Side-chain substitutions in a minibinder against a Mesorhizobium RNA-binding protein

The binder covered a mostly helical surface of an RNA-binding protein from Mesorhizobium, where aromatic and aliphatic side chains lay among polar and charged ones. The target sequence, which may represent a single domain, was: MSLSRCRGVYWPADLNMLQRVFERLCTERRLAKKDRDQRDRLAMEVFQVFDDGTKDEAELLRAISKRRQA

The starting design was an 82-residue helical minibinder: SNEAKDRLVEVLEEIIAELPKEEKKLYLLVYVELRSLDSPSDYDESFERMVEEAVRELRENGHEELADKLAAAFEAFKRAAQ

Backbone model:
């Protein structure tokens, strides 16, 4: 039961949600595909906030959007 | 062209499902960047180097079958992108 979350498994629904969050934040920050470094850093931030315990899509968006410009 | 991208996505999903959490971040990054491409031809040199590093790490960590799958899928993806 809880072992899957304790092991840090990424379920298919988690991957789809992380993708949506990433793409929405890229759109909000106007990051084009050529802005590779900024996009990669954003993706890693999304993954880190998720790994730290924020599993809800809306909470992820809120937490990371708040950090956007400082 | 989308077929090669889809197969590469499937291989990445397999890798992400099988690796321990501490090994997944590089493959998650490759995954989201790949799925964000509008066309296979939109990938750049930095993406290619990231995938090459991802293959190398799989081999170094003893995941030879996954490394072979990723390398083959990426070669097909590059061919389709031309």

All structures and effects on binding described here came from computation, and none was measured. Each variant was made from the running best, initially the starting design, and compared with it. Substituted residues always belong to the binder.

The first variant changed Lys21 to Gln and Leu29 to Asn in the second helix, where they lay against target Asp51 and Asp40, respectively. The pair was expected to hurt binding and was dropped. No reliable bound arrangement emerged. Losing leucine's nonpolar surface may have mattered, but the two effects could not be separated.

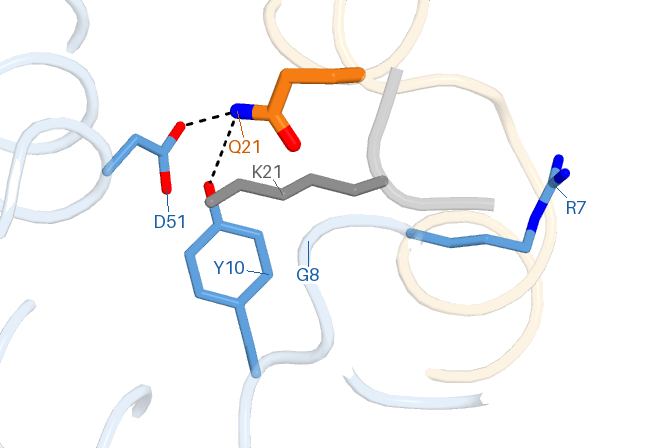
Lys21 to Gln is shown near target Tyr10 and Asp51, with the old side chain gray, the new one orange and target residues blue. In every panel, a dashed line is a polar contact in that particular model; the discussion ignores those that don't recur across predictions.

Lys25 to Gln altered a second-helix residue that touched target Met44 and Phe47, hydrogen-bonded to Gln48 and formed a salt bridge with Asp51. Predicted binding was essentially unchanged, and lysine stayed. Glutamine kept only the Met44 contact, while binder Asp38 gained a salt bridge to target Lys33, so the lysine's polar interactions seemed dispensable or readily offset.

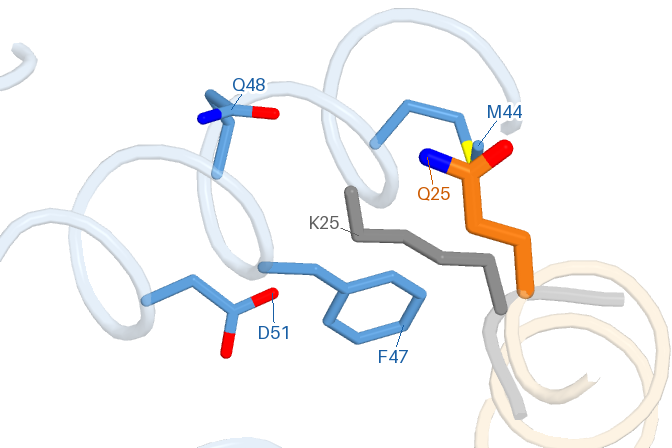
Lys25 to Gln is shown with target Met44, Phe47, Gln48 and Asp51.

Further along that helix, Tyr31 to Met was paired with Glu33 to Ile. The tyrosine rested on target Leu15, and the glutamate formed salt bridges with target Arg36 and Arg39. This combination was expected to hurt and was discarded. Its placement was uncertain, although isoleucine plainly could not supply a charge to complement the arginines.

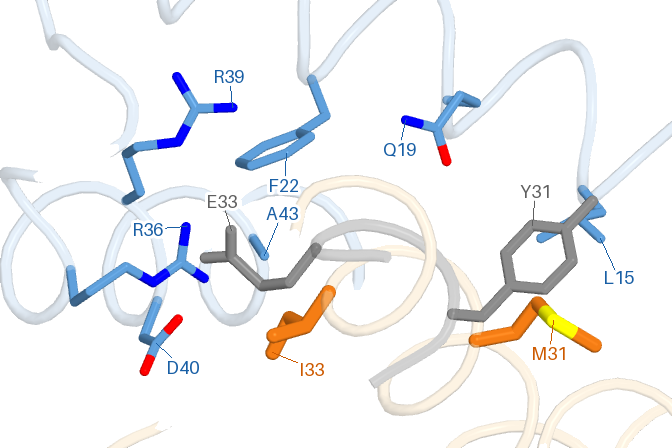
Tyr31 to Met and Glu33 to Ile appear with target Leu15, Arg36 and Arg39.

Leu28 to Ile and Leu29 to Trp replaced neighbours that contacted target Tyr10 and Phe47 in the first case and Asp40 in the second. They were expected to hurt greatly, and both leucines stayed. The complex could not be modelled convincingly, perhaps because altered branching or a bulky indole disrupted close packing.

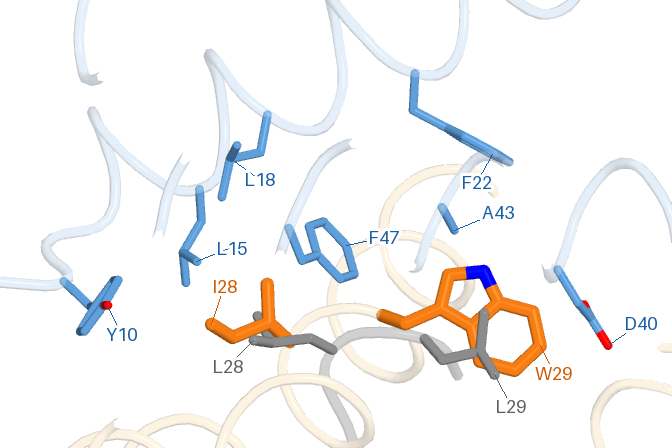
Leu28 to Ile and Leu29 to Trp appear with target Tyr10, Asp40 and Phe47.

In the first helix, Ala17 to Arg lengthened a residue with no consistent target contact. It was expected neither to help nor to hurt, and was not adopted. Arginine likewise found no lasting partner, which probably explained the indifference.

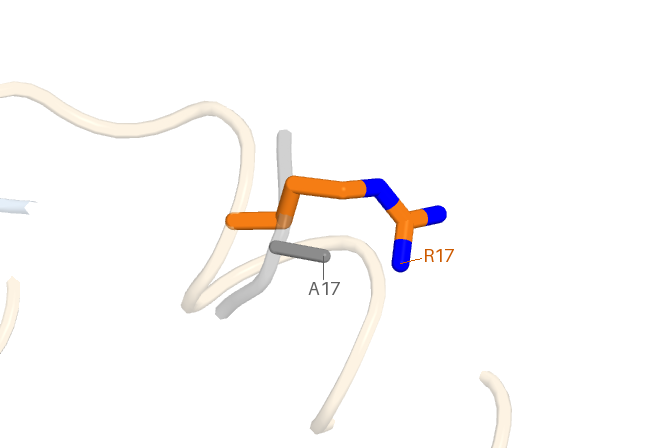
Ala17 to Arg is shown with no target residue near enough to draw.

Ile16 to Arg, at a first-helix position touching target Tyr10, came with Lys25 to Arg, beside target Met44 and Asp51. Binding was expected to suffer badly, and the variant was rejected. No dependable complex was obtained. Placing a charge where isoleucine had met an aromatic ring was one plausible cause, and the larger group at position 25 another.

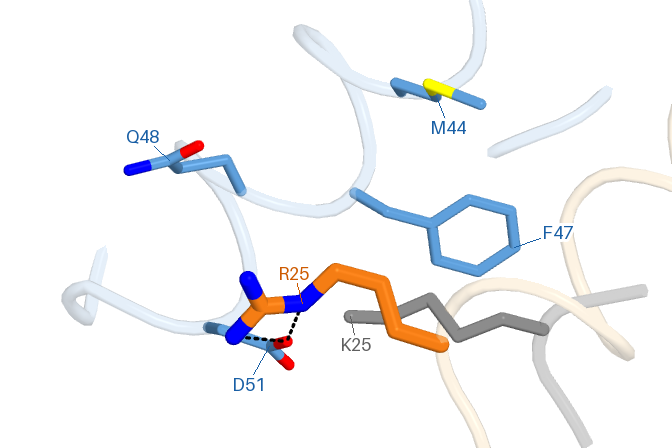
Lys25 to Arg is shown with target Met44, Phe47, Gln48 and Asp51.

Arg35 to Tyr replaced a second-helix residue that hydrogen-bonded to target Asn16 and lay against Gln19. The substitution was expected to hurt, so arginine remained. The new contacts could not be established, but a rigid ring may have suited these amides less well than a long, flexible hydrogen-bond donor.

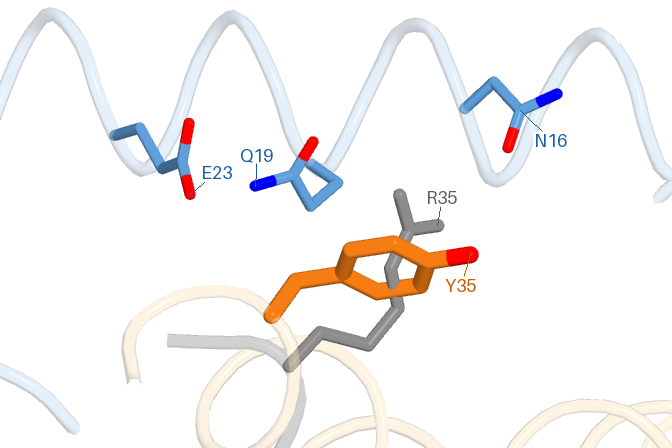
Arg35 to Tyr appears with target Asn16, Gln19 and Glu23.

The next variant combined Lys25 to Leu, again beside target Met44 and Asp51, with Phe47 to Pro in the binder's third helix, where the phenylalanine only grazed target Arg36. Together they were expected to hurt severely and were dropped. The binding mode was unresolved. Proline lacks a backbone amide hydrogen and may have broken the helix, though leucine could also have contributed.

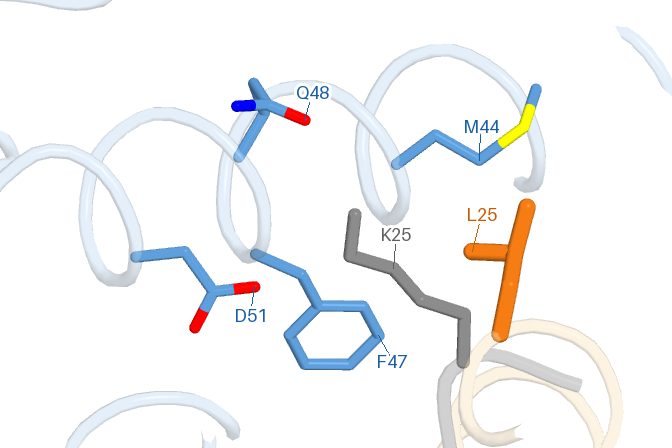
Lys25 to Leu is shown with target Met44, Phe47, Gln48 and Asp51.

Asp42 to Glu changed a loop residue without a regular target partner, while Ser46 to Glu changed a third-helix residue hydrogen-bonded to target Arg36. The pair was expected to help, and this variant became the running best. Glu42 formed a salt bridge with target Lys33, as did binder Asp38, and Glu46 lay along target Arg36 and paired with its charge. Elsewhere, among other shifts, binder Leu29 reached target Met44 and binder Glu33 lost its bridge to target Arg39. Longer acidic side chains probably reached this basic patch more easily, although neither substitution was tested alone.

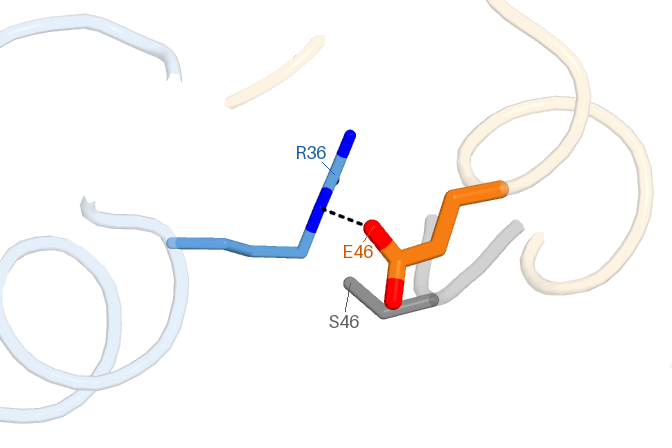
Ser46 to Glu is shown beside target Arg36.

Glu13 to Met, at a first-helix position against target Pro12, accompanied Arg35 to Ser, which removed the side chain meeting target Asn16 and Gln19. They were expected to hurt considerably and were not kept. Methionine touched target Pro12 and Leu15, but serine retained only the Gln19 contact, and the backbone of binder Val32 lost its hydrogen bond to that glutamine. The missing hydrogen bonds were a likely cause, in keeping with the earlier result for tyrosine at position 35.

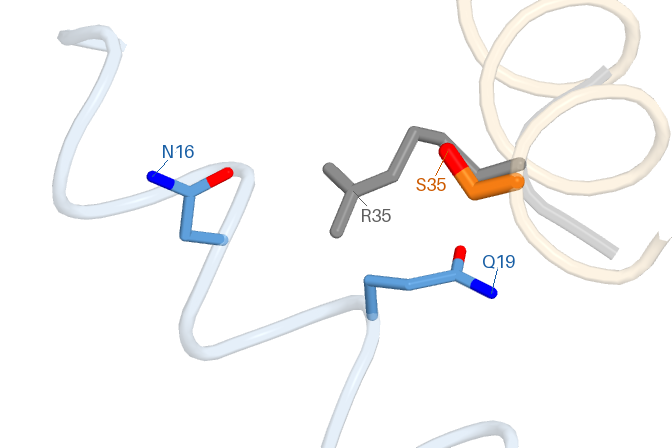
Arg35 to Ser appears with target Asn16 and Gln19.

Lys25 to Ile and Leu29 to Met altered two residues that now shared target Met44, with the leucine also touching Asp40. A large loss of binding was predicted, and the variant was set aside. No trustworthy arrangement was found. Isoleucine's branching near the backbone or methionine's different shape might have disturbed the fit, even though both are nonpolar.

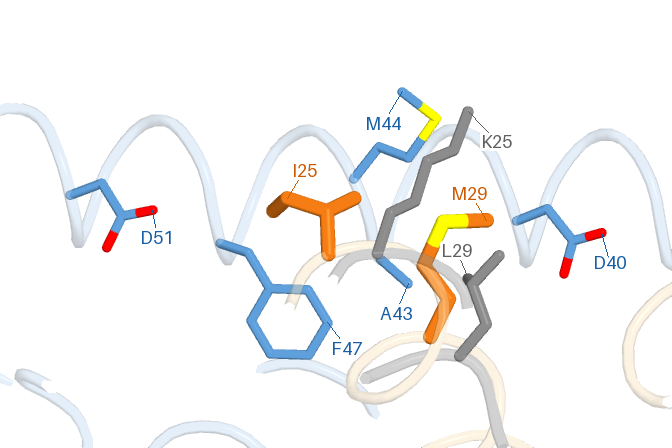
Lys25 to Ile and Leu29 to Met appear with target Asp40, Met44, Phe47 and Asp51.

Ala17 to Arg returned, this time with Leu37 to Met in a loop. The alanine had no persistent contact, and the leucine only brushed target Lys33. The combination was expected to help, and both substitutions were carried forward. Arg17 now rested on target Trp11, Met37 remained marginal to Lys33, and binder Asp38 lost its salt bridge. Arginine can pack favorably on an indole ring, but it had made no difference alone in the earlier background, so the contacts did not settle the source of the gain.

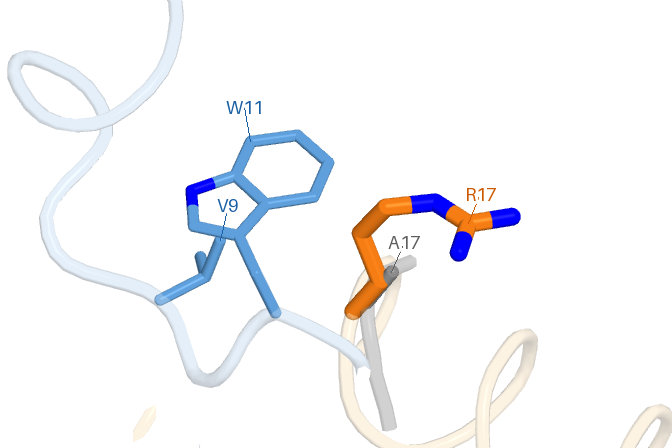
Ala17 to Arg is shown with target Val9 and Trp11.

Leu29 to Phe was tried with Glu33 to Gln. The leucine contacted target Asp40 and Met44, while the glutamate paired with target Arg36 and sat near the similarly charged Asp40. These substitutions were expected to hurt greatly and were rejected. The binder could not be placed with confidence. An oversized ring, a lost salt bridge or both may have outweighed any relief of repulsion.

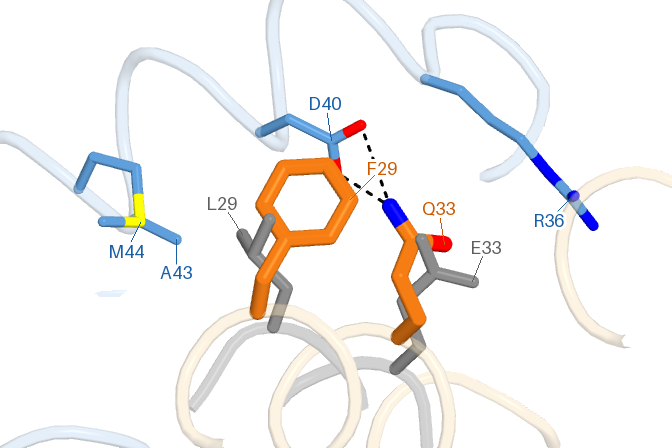
Leu29 to Phe and Glu33 to Gln appear with target Arg36, Asp40, Ala43 and Met44.

Tyr31 to Trp enlarged the aromatic residue resting on target Leu15. It was expected to hurt markedly, and tyrosine stayed. Tryptophan touched target Leu15, Gln19 and Phe47, but binder Val32 lost its backbone hydrogen bond to Gln19, and binder Glu13 and Arg17 parted from target Pro12 and Trp11. The larger ring apparently made its contacts at the cost of shifting the binder.

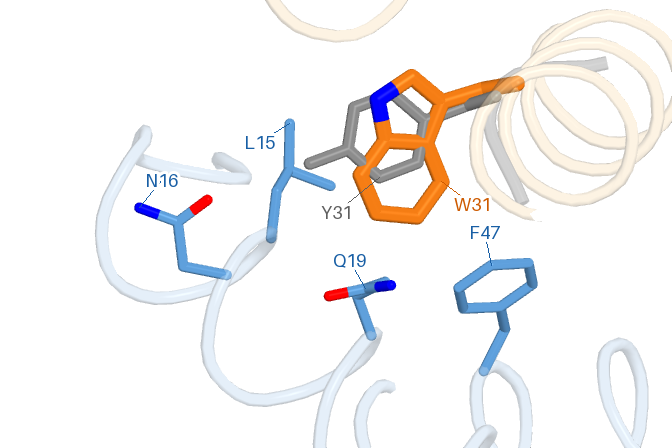
Tyr31 to Trp is shown with target Leu15, Asn16, Gln19 and Phe47.

In the third helix, Met50 to Lys introduced a charge at a position with no stable target contact. This was expected to help and gave the new running best. Lysine formed a salt bridge with target Asp40, which presumably outweighed its proximity to the positive target Arg36. The predicted gain came despite lost contacts with target Trp11, Pro12 and Ala43, suggesting that these were not essential.

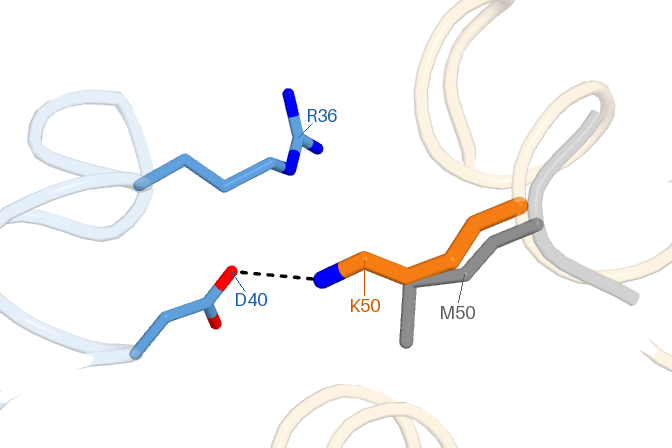
Met50 to Lys appears with target Arg36 and Asp40.

Tyr31 to Gln and Asp44 to Trp replaced the ring on target Leu15 and a loop carboxylate paired with target Arg36. Predicted binding fell sharply, and neither was retained. The resulting complex was too uncertain to interpret, but losing aromatic packing, a charge partner for the arginine or both could have accounted for the decline.

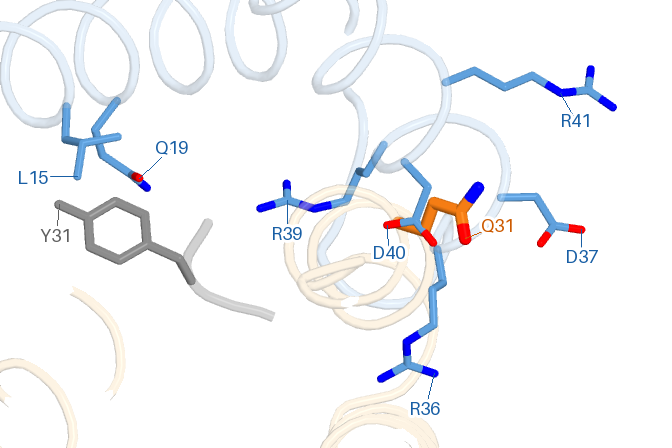
Tyr31 to Gln, with the variant superimposed on the earlier design's pose, is shown with target residues including Leu15, Gln19 and Arg36.

Arg17 to Val and Glu42 to Gln changed two peripheral residues. By then the arginine had no consistent partner, and the glutamate only skimmed target Lys33. The pair was expected to hurt and was dropped. Valine touched target Pro12, while glutamine stayed at the fringe of Lys33. These contacts did not explain the loss, though weaker long-range attraction to the basic patch was possible.

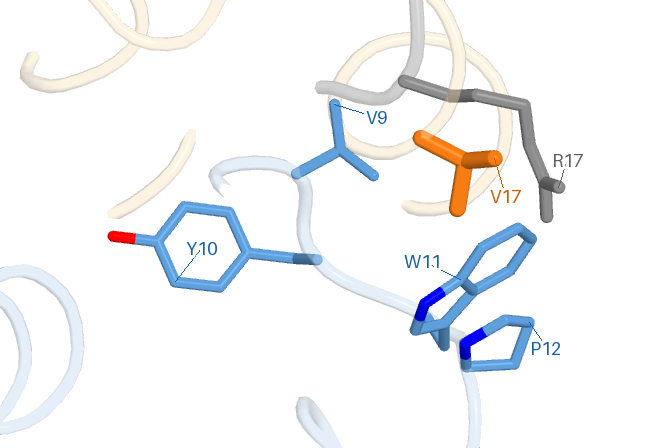
Arg17 to Val appears with target Val9, Tyr10, Trp11 and Pro12.

The best design overall therefore carried Ala17 to Arg, Leu37 to Met, Asp42 to Glu, Ser46 to Glu and Met50 to Lys. It was predicted to bind far better than the starting design, through a confidently modelled interface. Its sequence was: SNEAKDRLVEVLEEIIRELPKEEKKLYLLVYVELRSMDSPSEYDEEFERKVEEAVRELRENGHEELADKLAAAFEAFKRAAQ

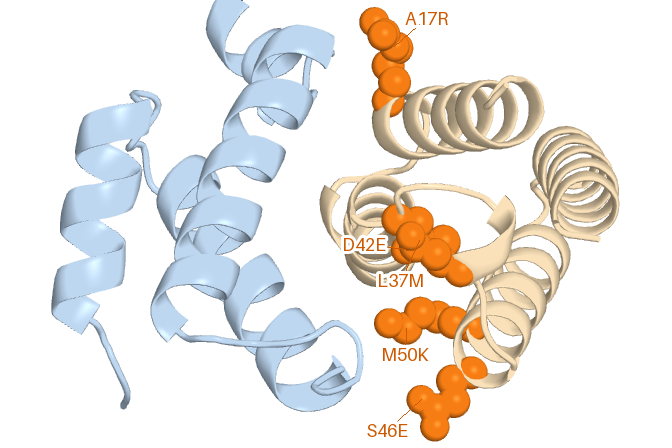
The whole final complex is shown with the target pale blue, the binder pale orange and side chains that differ from the start as orange spheres.

Taken together, the predictions favored a binder that preserved the close fit of its second helix. Binder Leu28 met target Tyr10 and Phe47, Leu29 met Asp40 and Met44, Tyr31 met Leu15, and Val32 met Phe22 and Phe47, while binder Ile16 and Lys24 also covered target Tyr10. Beside this packing, the favored design offered hydrogen bonds from Arg35 to target Asn16, and from Ser36 and the Val32 backbone to target Gln19. Position 25 accepted lysine or glutamine. Every variant that altered position 29, 31 or 35 was expected to hurt, although only Tyr31 to Trp and Arg35 to Tyr were examined in isolation.

Around that core, the predictions favored complementary charge, with acidic side chains at binder positions 33, 44 and 46 surrounding target Arg36, possibly another at position 42 near target Lys33, and a lysine at position 50 facing target Asp40. They argued against enlarging the central packing residues, shortening or stiffening the donor at position 35 and, less directly, removing those acids or placing proline in a helix.